# Designing a nanobody against 7,8-dihydroneopterin aldolase

The target is 7,8-dihydroneopterin aldolase, an enzyme of folate biosynthesis, from a Chitinophagaceae bacterium. The site combines strands, which offer backbone hydrogen bonds, with a helical surface bearing acidic, aromatic and small side chains. The binder is a nanobody of 126 residues. All structures and binding outcomes described here come from computation, not measurement.

Target sequence: MLTISLEDMKFHSGHGIYPEEKVIGNDFIVDISVSIEDKVPVDHLSQTVDYEKVYDTLSEEMGKVTPMLETLAYSCISKIKEDFPQSKTIKIKISKLHPPMPGEVGKSTITLDKTFDN

Starting nanobody: EVQLVESGGGLVQAGDSLRLSCTASGRTSGIIAMAWFRQAPGKEREFVSVIRLRRGIADYADSVRGRFSISADSAKNTVYLQMNSLKPEDTAVYYCAVTEWYYFGGWSYPENYEHWGQGTQVTVSS

Backbone model:
């Protein structure tokens, strides 16, 4: 099993349920891991997961302001699976920094881990 | 931390060219865009140009489009601003700025940049 990960992807976006979040925005950190079946040799980009395509797809989805982070996570995984149909697992973590809630909370995080029968 | 050092400013005559450079050092691996802003005396800091480093995508303020060109050398963490056909109106302190955050359409806003250089003076005489 070959796993390819992008970590600490930083986006400023308006995701959230409060109207002021859409205007001012919040800081988000995204981590993603994509696992495929390892076939040797891997000597062509089409035989593996392209980091640049993963980033492009995630940046597009992060630009679509979404009230619920769970919905955003599902959308991101769905688009990545579409780009890389050979994916066996896709795990995404989306953290909202300094979320608008009572108390001192550094971040709130949603994690979605999907396994696929190919 | 990130430090930015600008260079290449000076006194020139209208119609001349200058090339500014800005080198980032320190924790630079997360920088996704580098920009130039300028501030003339008594005026607000104004957007000049930005380059998004991953794909080399550049954008410009209308007042400099066609005269200024931004480029980057990612191996050196350096951005350049080639300023051609300079006018007295281009006289300002030029600031380099960087961000680690991806902004959807907000690249021209100074508040979206976390680290700033000290500035380099460009003076264009008639």
């Amino acid at each position: 099993m070959l796993t390819i990960s992008l970590e600490d992807m930083k986006f400023h976006s308006g995701h959230g349920i409060y109207p002021e979040e859409k205007v001012i925005g919040n800081d988000f950190i995204v981590d993603i891991s994509v696992s495929i079946e390892d076939k040797v040799p891997v000597d062509h980009l089409s035989q593996t997961v392209d980091y640049e395509k993963v980033y492009d797809t995630l940046s597009e989805e992060m630009g679509k302001v979404t009230p619920m982070l769970e919905t955003l996570a599902y959308s991101c995984i769905s688009k990545i699976k579409e780009d890389f149909p050979q994916s066996k697992t896709i795990k995404i973590k989306i953290s909202k920094l300094h979320p608008p809630m009572p108390g001192e909370v550094g971040k709130s995080t949603i994690t979605l881990d999907k396994t696929f029968d190919n | 931390e990130v430090q930015l050092v600008e260079s290449g400013g000076g006194l020139v005559q209208a119609g001349d060219s200058l090339r500014l450079s800005c080198t980032a050092s320190g924790r630079t691996s997360g920088i996704i865009a580098m920009a130039w802003f300028r501030q003339a005396p008594g005026k607000e800091r104004e957007f000049v140009s930005v380059i998004r480093l991953r794909r080399g995508i550049a954008d410009y303020a209308d007042s400099v489009r066609g005269r200024f060109s931004i480029s980057a050398d990612s191996a050196k963490n350096t951005v350049y601003l080639q300023m051609n056909s300079l006018k007295p109106e281009d006289t300002a302190v030029y600031y380099c700025a960087v961000t680690e955050w991806y902004y959807f359409g907000g690249w021209s806003y100074p508040e979206n940049y976390e680290h700033w250089g000290q500035g380099t003076q460009v003076t264009v005489s008639s």

Numbering runs sequentially along each chain and follows no antibody scheme. The target's strands contribute Lys10 to Ser13, Asp27 to Ile29 and Leu97, while its helical surface contributes Glu52, Tyr55, Asp56, Ser59, Met62 and Gly63. In the starting model, the binder's CDR3 loop lies along the strand at target Lys10 to His12, and its CDR2 loop faces the acidic residues.

Each round makes one or more replacements in the template, the best design so far, and is judged against it.

## Round 1: R55S + E100W

R55S + E100W is predicted to be severely damaging. In the template, binder Arg55 forms a salt bridge with target Asp56, and binder Glu100 forms one with target Lys10. Neither serine nor tryptophan carries the charge needed, and the variant has no reliable docked position. Because the replacements arrive together, this round cannot divide the loss between them. The template stays.

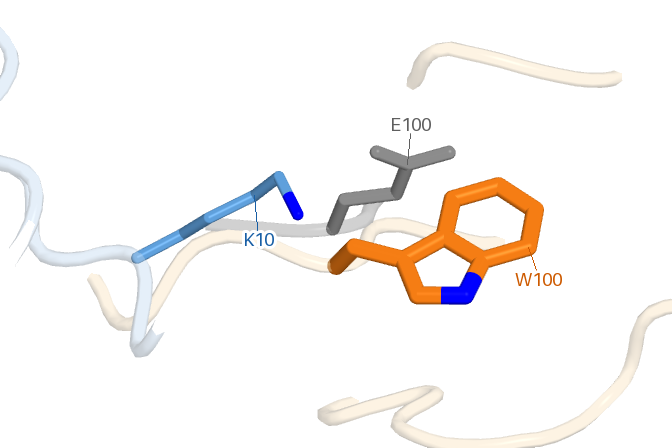
E100W beside target Lys10, with the old side chain in gray, the new one in orange and target residues in blue. The close-ups each come from a single predicted structure, whose polar contacts are dashed; some don't hold up in repeat predictions, and the text doesn't count them.

## Round 2: R54K + Y102F

With R54K + Y102F, predicted affinity falls. Binder Arg54 bridges to target Glu52 and Asp56 and rests against target Tyr55. Binder Tyr102 touches target Phe11 and makes backbone hydrogen bonds with target Lys10 and His12.

Both replacements look conservative, yet the model no longer places the nanobody with confidence. Lysine lacks arginine's flat, branched tip and phenylalanine lacks tyrosine's hydroxyl, so either could matter. Neither is kept.

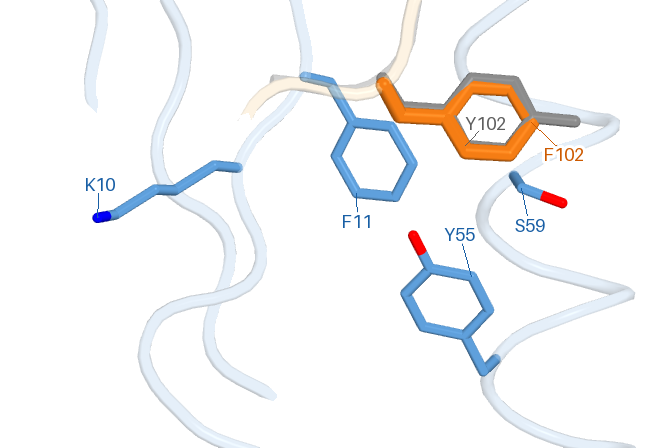
Y102F with target Lys10, Phe11, Tyr55 and Ser59.

## Round 3: Y102L + Y103L + F104P

The triple replacement Y102L + Y103L + F104P is predicted to bind far more weakly, and no convincing complex forms. It strips neighboring rings from CDR3, including Tyr103, which lies on target His12, and Phe104, which covers target Phe11, Ser13, Ser59, Met62 and Gly63. Proline also restricts the backbone and removes an amide hydrogen, which may disturb the adjacent strand pairing. The template is unchanged.

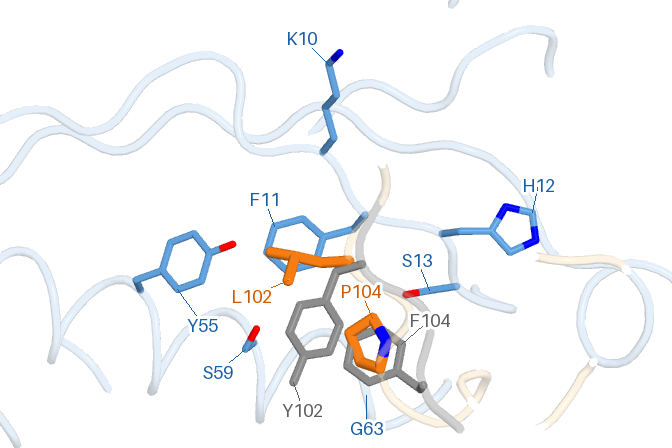
F104P and Y102L near target Lys10 to Ser13, Tyr55, Ser59 and Gly63.

## Round 4: F104Y

F104Y is predicted to boost binding. The tyrosine keeps the phenylalanine's packing against target Phe11, Ser13, Ser59, Met62 and Gly63, and adds hydrogen bonds to the backbone of Ser59 and Gly63.

This replacement stands alone, so it earns the credit. The likely explanation is that the ring already fits and the added hydroxyl finds polar partners within reach. The variant becomes the template.

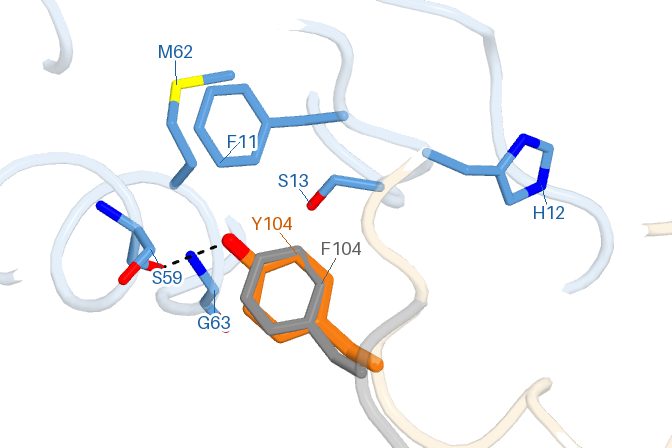
F104Y among target Phe11, His12, Ser13, Ser59, Met62 and Gly63.

## Round 5: R54Y + Y102H + Y104S

Predicted affinity falls sharply with R54Y + Y102H + Y104S, and the binding mode becomes uncertain. Binder position 54 loses the charge that pairs with target Glu52 and Asp56. Position 102, whose tyrosine in this template touches target Phe11, Tyr55 and Ser59, receives a smaller, more polar ring, and position 104 loses its ring altogether. Any of these could contribute, and all are discarded.

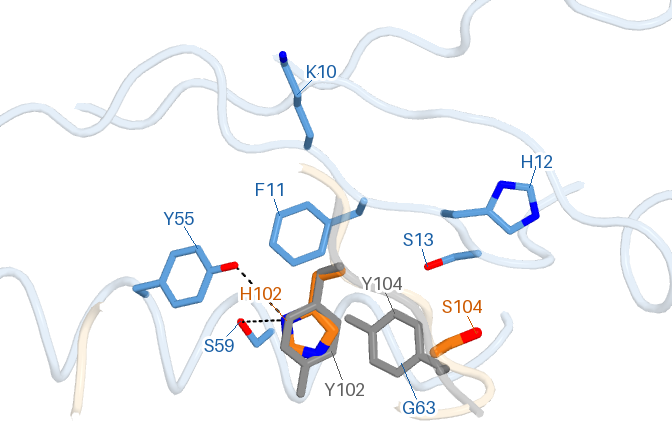
Y102H and Y104S with target Lys10 to Ser13, Tyr55, Ser59 and Gly63.

## Round 6: R55E + Y102V

R55E + Y102V is predicted to be advantageous. Binder Glu55 gives up the arginine's salt bridge to target Asp56 and finds no lasting partner. Binder Val102 no longer reaches target Tyr55 or Ser59, but keeps the Phe11 contact and the backbone bonds to Lys10 and His12. Nearby, binder Trp101 gains contact with target Ile29, while binder Tyr104 loses its hydrogen bond to target Gly63.

Valine's branched side chain favors an extended backbone and may suit this strand pairing, although neither replacement is tested alone. The Arg55 salt bridge appears dispensable, which shifts suspicion for round 1 toward E100W. Both replacements enter the template.

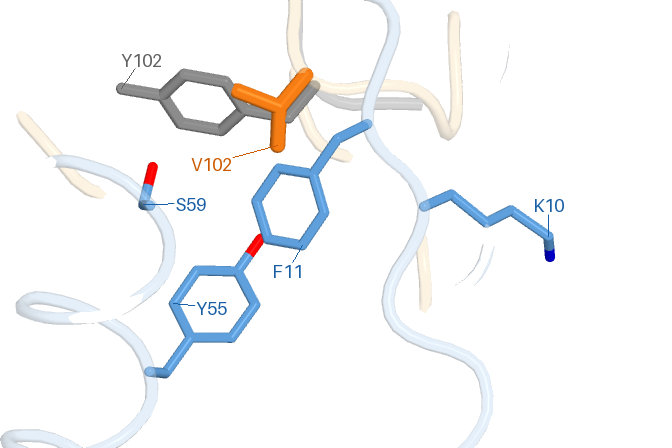
Y102V with target Lys10, Phe11, Tyr55 and Ser59.

## Round 7: I32T + A33S + R52E

I32T + A33S + R52E is predicted to diminish binding. Binder residue 32, in CDR1, only grazes target Tyr55 as either isoleucine or threonine. Binder residues 33 and 52 make no persistent target contact before or after, so the contacts do not explain the loss. The round 6 template stands.

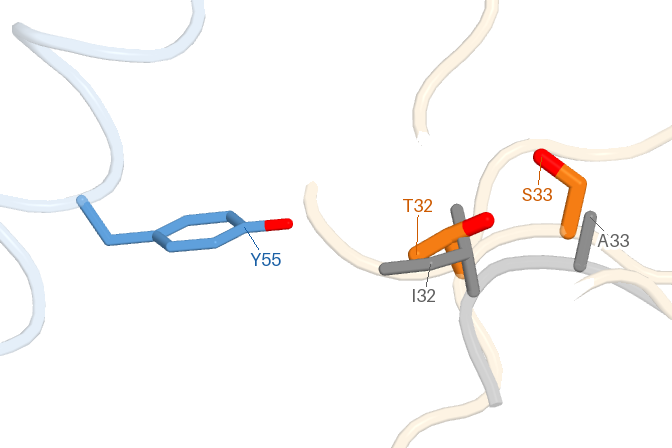
I32T and A33S near target Tyr55.

## Round 8: A33S + W107L + Y109R

The A33S + W107L + Y109R variant is predicted to bind more tightly. None of these binder positions holds a stable contact with the target in either design, so direct interactions cannot account for the gain. Replacing the CDR3 aromatics might alter how the loop folds against the nanobody, but that is conjecture. All three replacements are carried forward as a group.

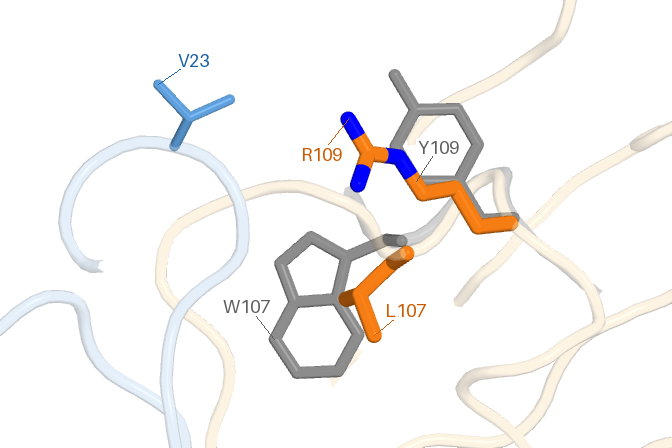
Y109R and W107L, shown with target Val23.

## Round 9: I32T + R52E

On the new template, I32T + R52E is predicted to be strongly damaging. The only contact change at these positions is that binder residue 32 stops brushing target Tyr55, which seems too little to explain the result. R52E reverses a charge in CDR2, and might disturb the loop or weaken its attraction to the acidic helical surface. The pair is set aside.

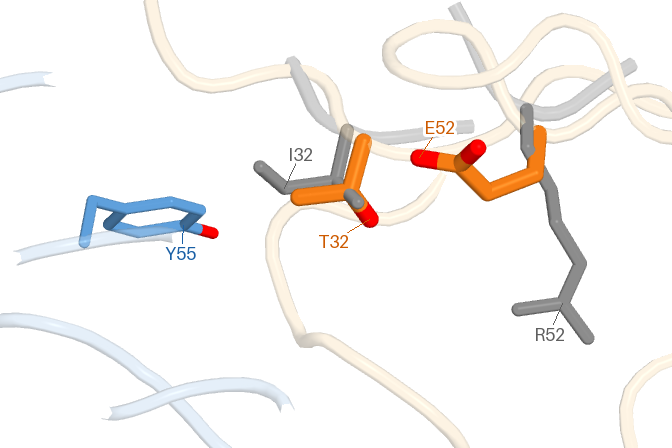
I32T and R52E near target Tyr55.

## Round 10: R54H

Predicted affinity falls with R54H alone. In this template, binder Arg54 lies against target Tyr55 and forms a salt bridge with target Asp56, whereas histidine sustains neither contact. It is shorter and mostly uncharged at neutral pH, so the position probably needs arginine's combination of reach, charge and a flat tip. Arg54 is retained.

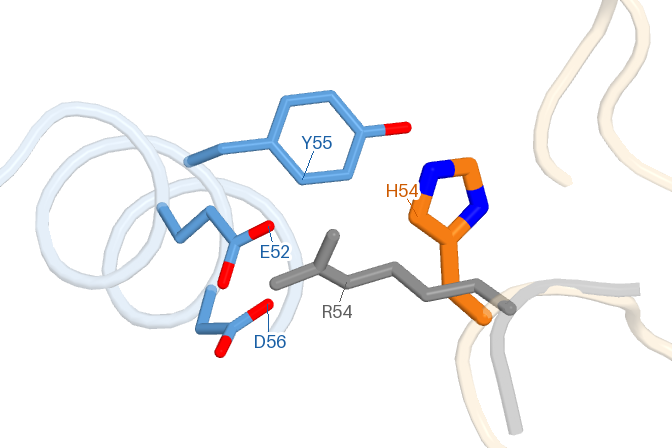
R54H facing target Glu52, Tyr55 and Asp56.

## Round 11: Y104S

Y104S is predicted to diminish binding greatly. Binder Tyr104 currently packs against target Ser13, Met62 and Gly63 and hydrogen-bonds to Ser59, including its backbone. With serine, the model finds no dependable arrangement of the complex.

Serine also has a hydroxyl, but holds it close to the main chain. Together with round 4, this suggests that the ring both fills the space and delivers the hydroxyl to its partners. Tyrosine stays.

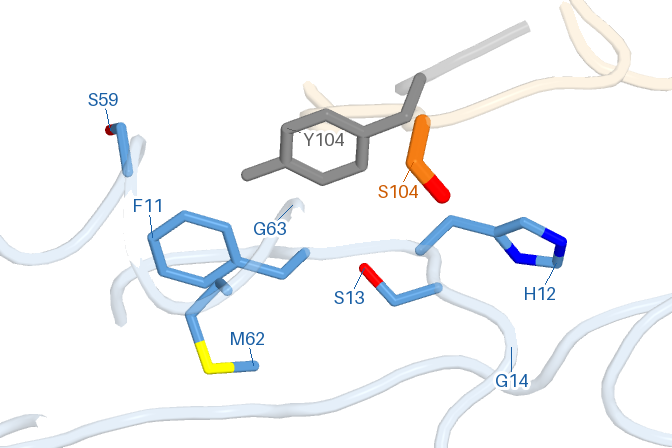
Y104S with target Phe11 to Gly14, Ser59, Met62 and Gly63.

## Round 12: I32T + E55G

I32T + E55G is predicted to be tolerated, with essentially no change in binding. Binder residue 32 loses its faint touch on target Tyr55, and binder residue 55 remains without a partner. Binder Arg54 regains a salt bridge to target Glu52, with no net benefit, and the template stays.

Since I32T can be accommodated here, R52E becomes the likelier cause of the losses in rounds 7 and 9, although it is never tested alone.

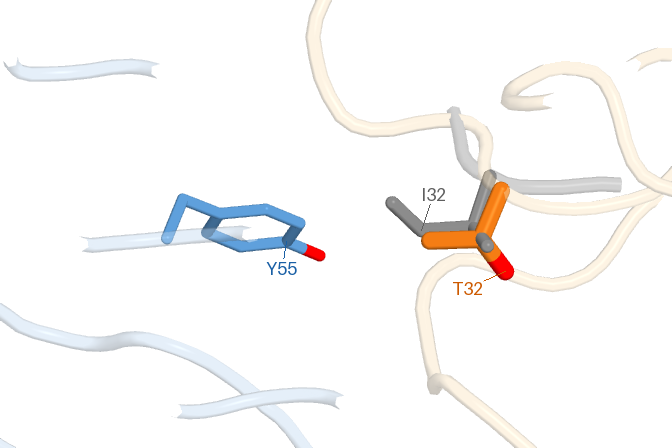
I32T beside target Tyr55.

## Round 13: R54N + Y104H

The R54N + Y104H variant is predicted to bind much more weakly and cannot be docked with confidence. Asparagine is short and neutral, so it cannot reproduce binder Arg54's salt bridge to target Asp56. Histidine keeps a ring at binder position 104, but probably cannot both cover target Met62 and reach Ser59 as tyrosine does. Their separate effects are unknown, and neither is adopted.

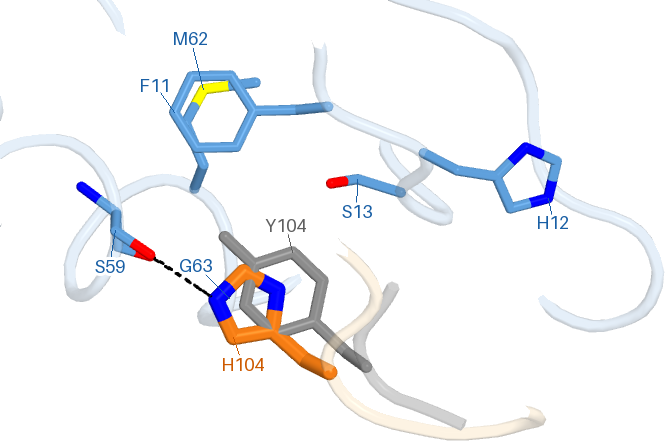
Y104H among target Phe11, His12, Ser13, Ser59, Met62 and Gly63.

## Round 14: V102A + Y103M

A large fall in predicted affinity follows V102A + Y103M, with no well-defined complex. Alanine offers less surface to target Phe11 than valine and favors a strand less. Flexible methionine replaces the flat ring that rests on target His12. Backbone hydrogen bonds are chemically still possible, so the result suggests that side chains help hold this segment in place. The template keeps Val102 and Tyr103.

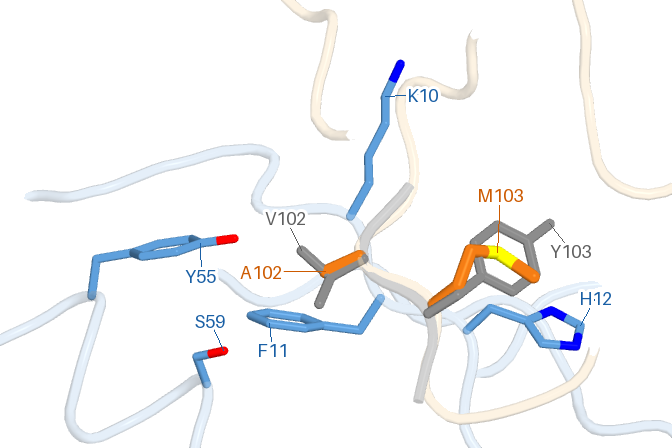
V102A and Y103M with target Lys10, Phe11, His12, Tyr55 and Ser59.

## Round 15: R54L + W101Q + Y103L

R54L + W101Q + Y103L is predicted to be very damaging, leaving the nanobody's placement unresolved. Binder Trp101 spreads across target Lys10, Phe11, Asp27 and Ile29, a broad patch that glutamine is unlikely to cover. The leucines remove the charge facing target Asp56 and the ring against target His12. No single replacement can be blamed, and none is carried forward.

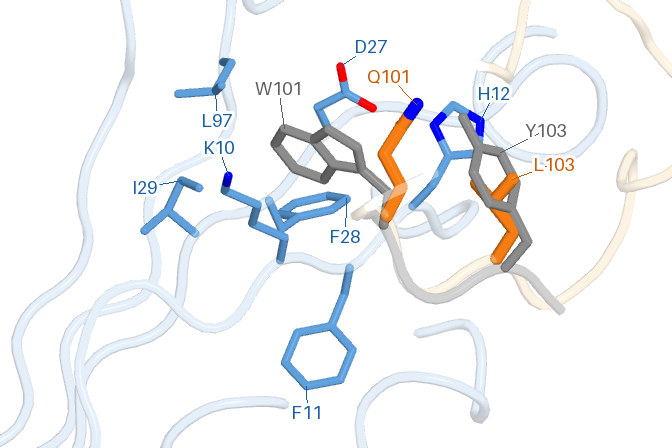
W101Q and Y103L, laid onto the earlier design's pose, near target Lys10 to His12, Asp27 to Ile29 and Leu97.

## Round 16: R54N + Y104L

With R54N + Y104L, predicted affinity drops steeply and no trustworthy binding mode emerges. Leucine is hydrophobic, like target Met62, but lacks tyrosine's flat face and cannot hydrogen-bond to target Ser59 through its side chain. The variant also forfeits binder Arg54's salt bridge, as in round 13, so the loss cannot be assigned to leucine alone. The template holds.

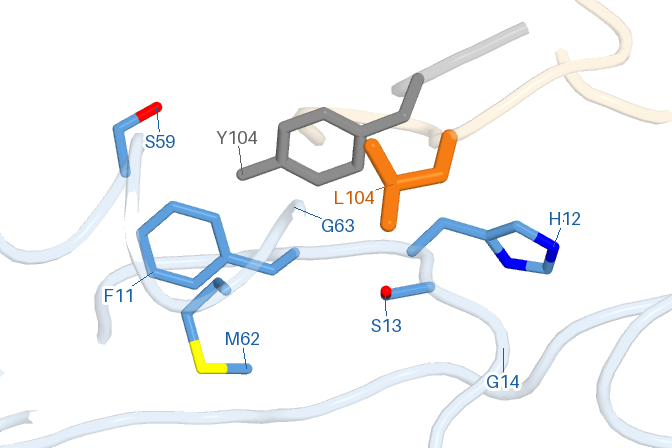
Y104L, laid onto the earlier design's pose, with target Phe11 to Gly14, Ser59, Met62 and Gly63.

## Round 17: A58T

A58T is predicted to be tolerated, leaving binding about the same. This CDR2 position stays clear of the target as either alanine or threonine. Elsewhere, binder Arg54 gains packing against target Glu52, and binder Tyr104 loses a hydrogen bond to target Ser59. These shifts bring no net advantage, so the replacement is not kept.

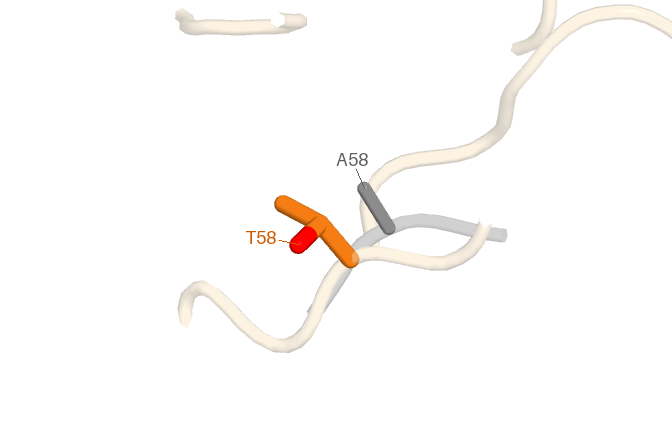
A58T, with no target residue close enough to be drawn.

## The resulting design

The best design is the round 8 template, which carries A33S + R55E + Y102V + F104Y + W107L + Y109R. It is predicted to bind far more tightly than the starting nanobody, although its modelled interface is only moderately confident.

Final nanobody: EVQLVESGGGLVQAGDSLRLSCTASGRTSGIISMAWFRQAPGKEREFVSVIRLREGIADYADSVRGRFSISADSAKNTVYLQMNSLKPEDTAVYYCAVTEWVYYGGLSRPENYEHWGQGTQVTVSS

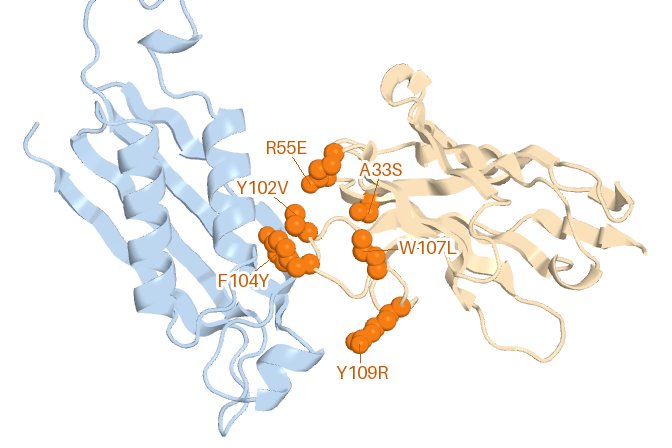
The whole final complex, with the target in pale blue, the binder in pale orange and side chains that differ from the start as orange spheres.

## What this target wants from a binder

The predictions favor an interface carried by binder residues 100 to 104 and Arg54. The clearest preferences are tyrosine at 104, packing against target Ser13, Met62 and Gly63 while hydrogen-bonding to Ser59, and arginine at 54, meeting target Tyr55 and Asp56.

Evidence for the rest comes from combined replacements. It favors an acid at 100 for target Lys10, a broad aromatic at 101 for the patch around target Phe11 and Ile29, and a ring at 103 for target His12. At 102, compact valine supports backbone pairing with target Lys10 and His12. Binder positions 32, 55 and 58 appear more permissive.

The predictions argue against shrinking the side chain at 104, neutralizing 54, stripping the rings from 101 and 103 and, less directly, placing an acid at binder position 52. They also favor keeping Ser33, Leu107 and Arg109 together, even though none forms a lasting contact with the target.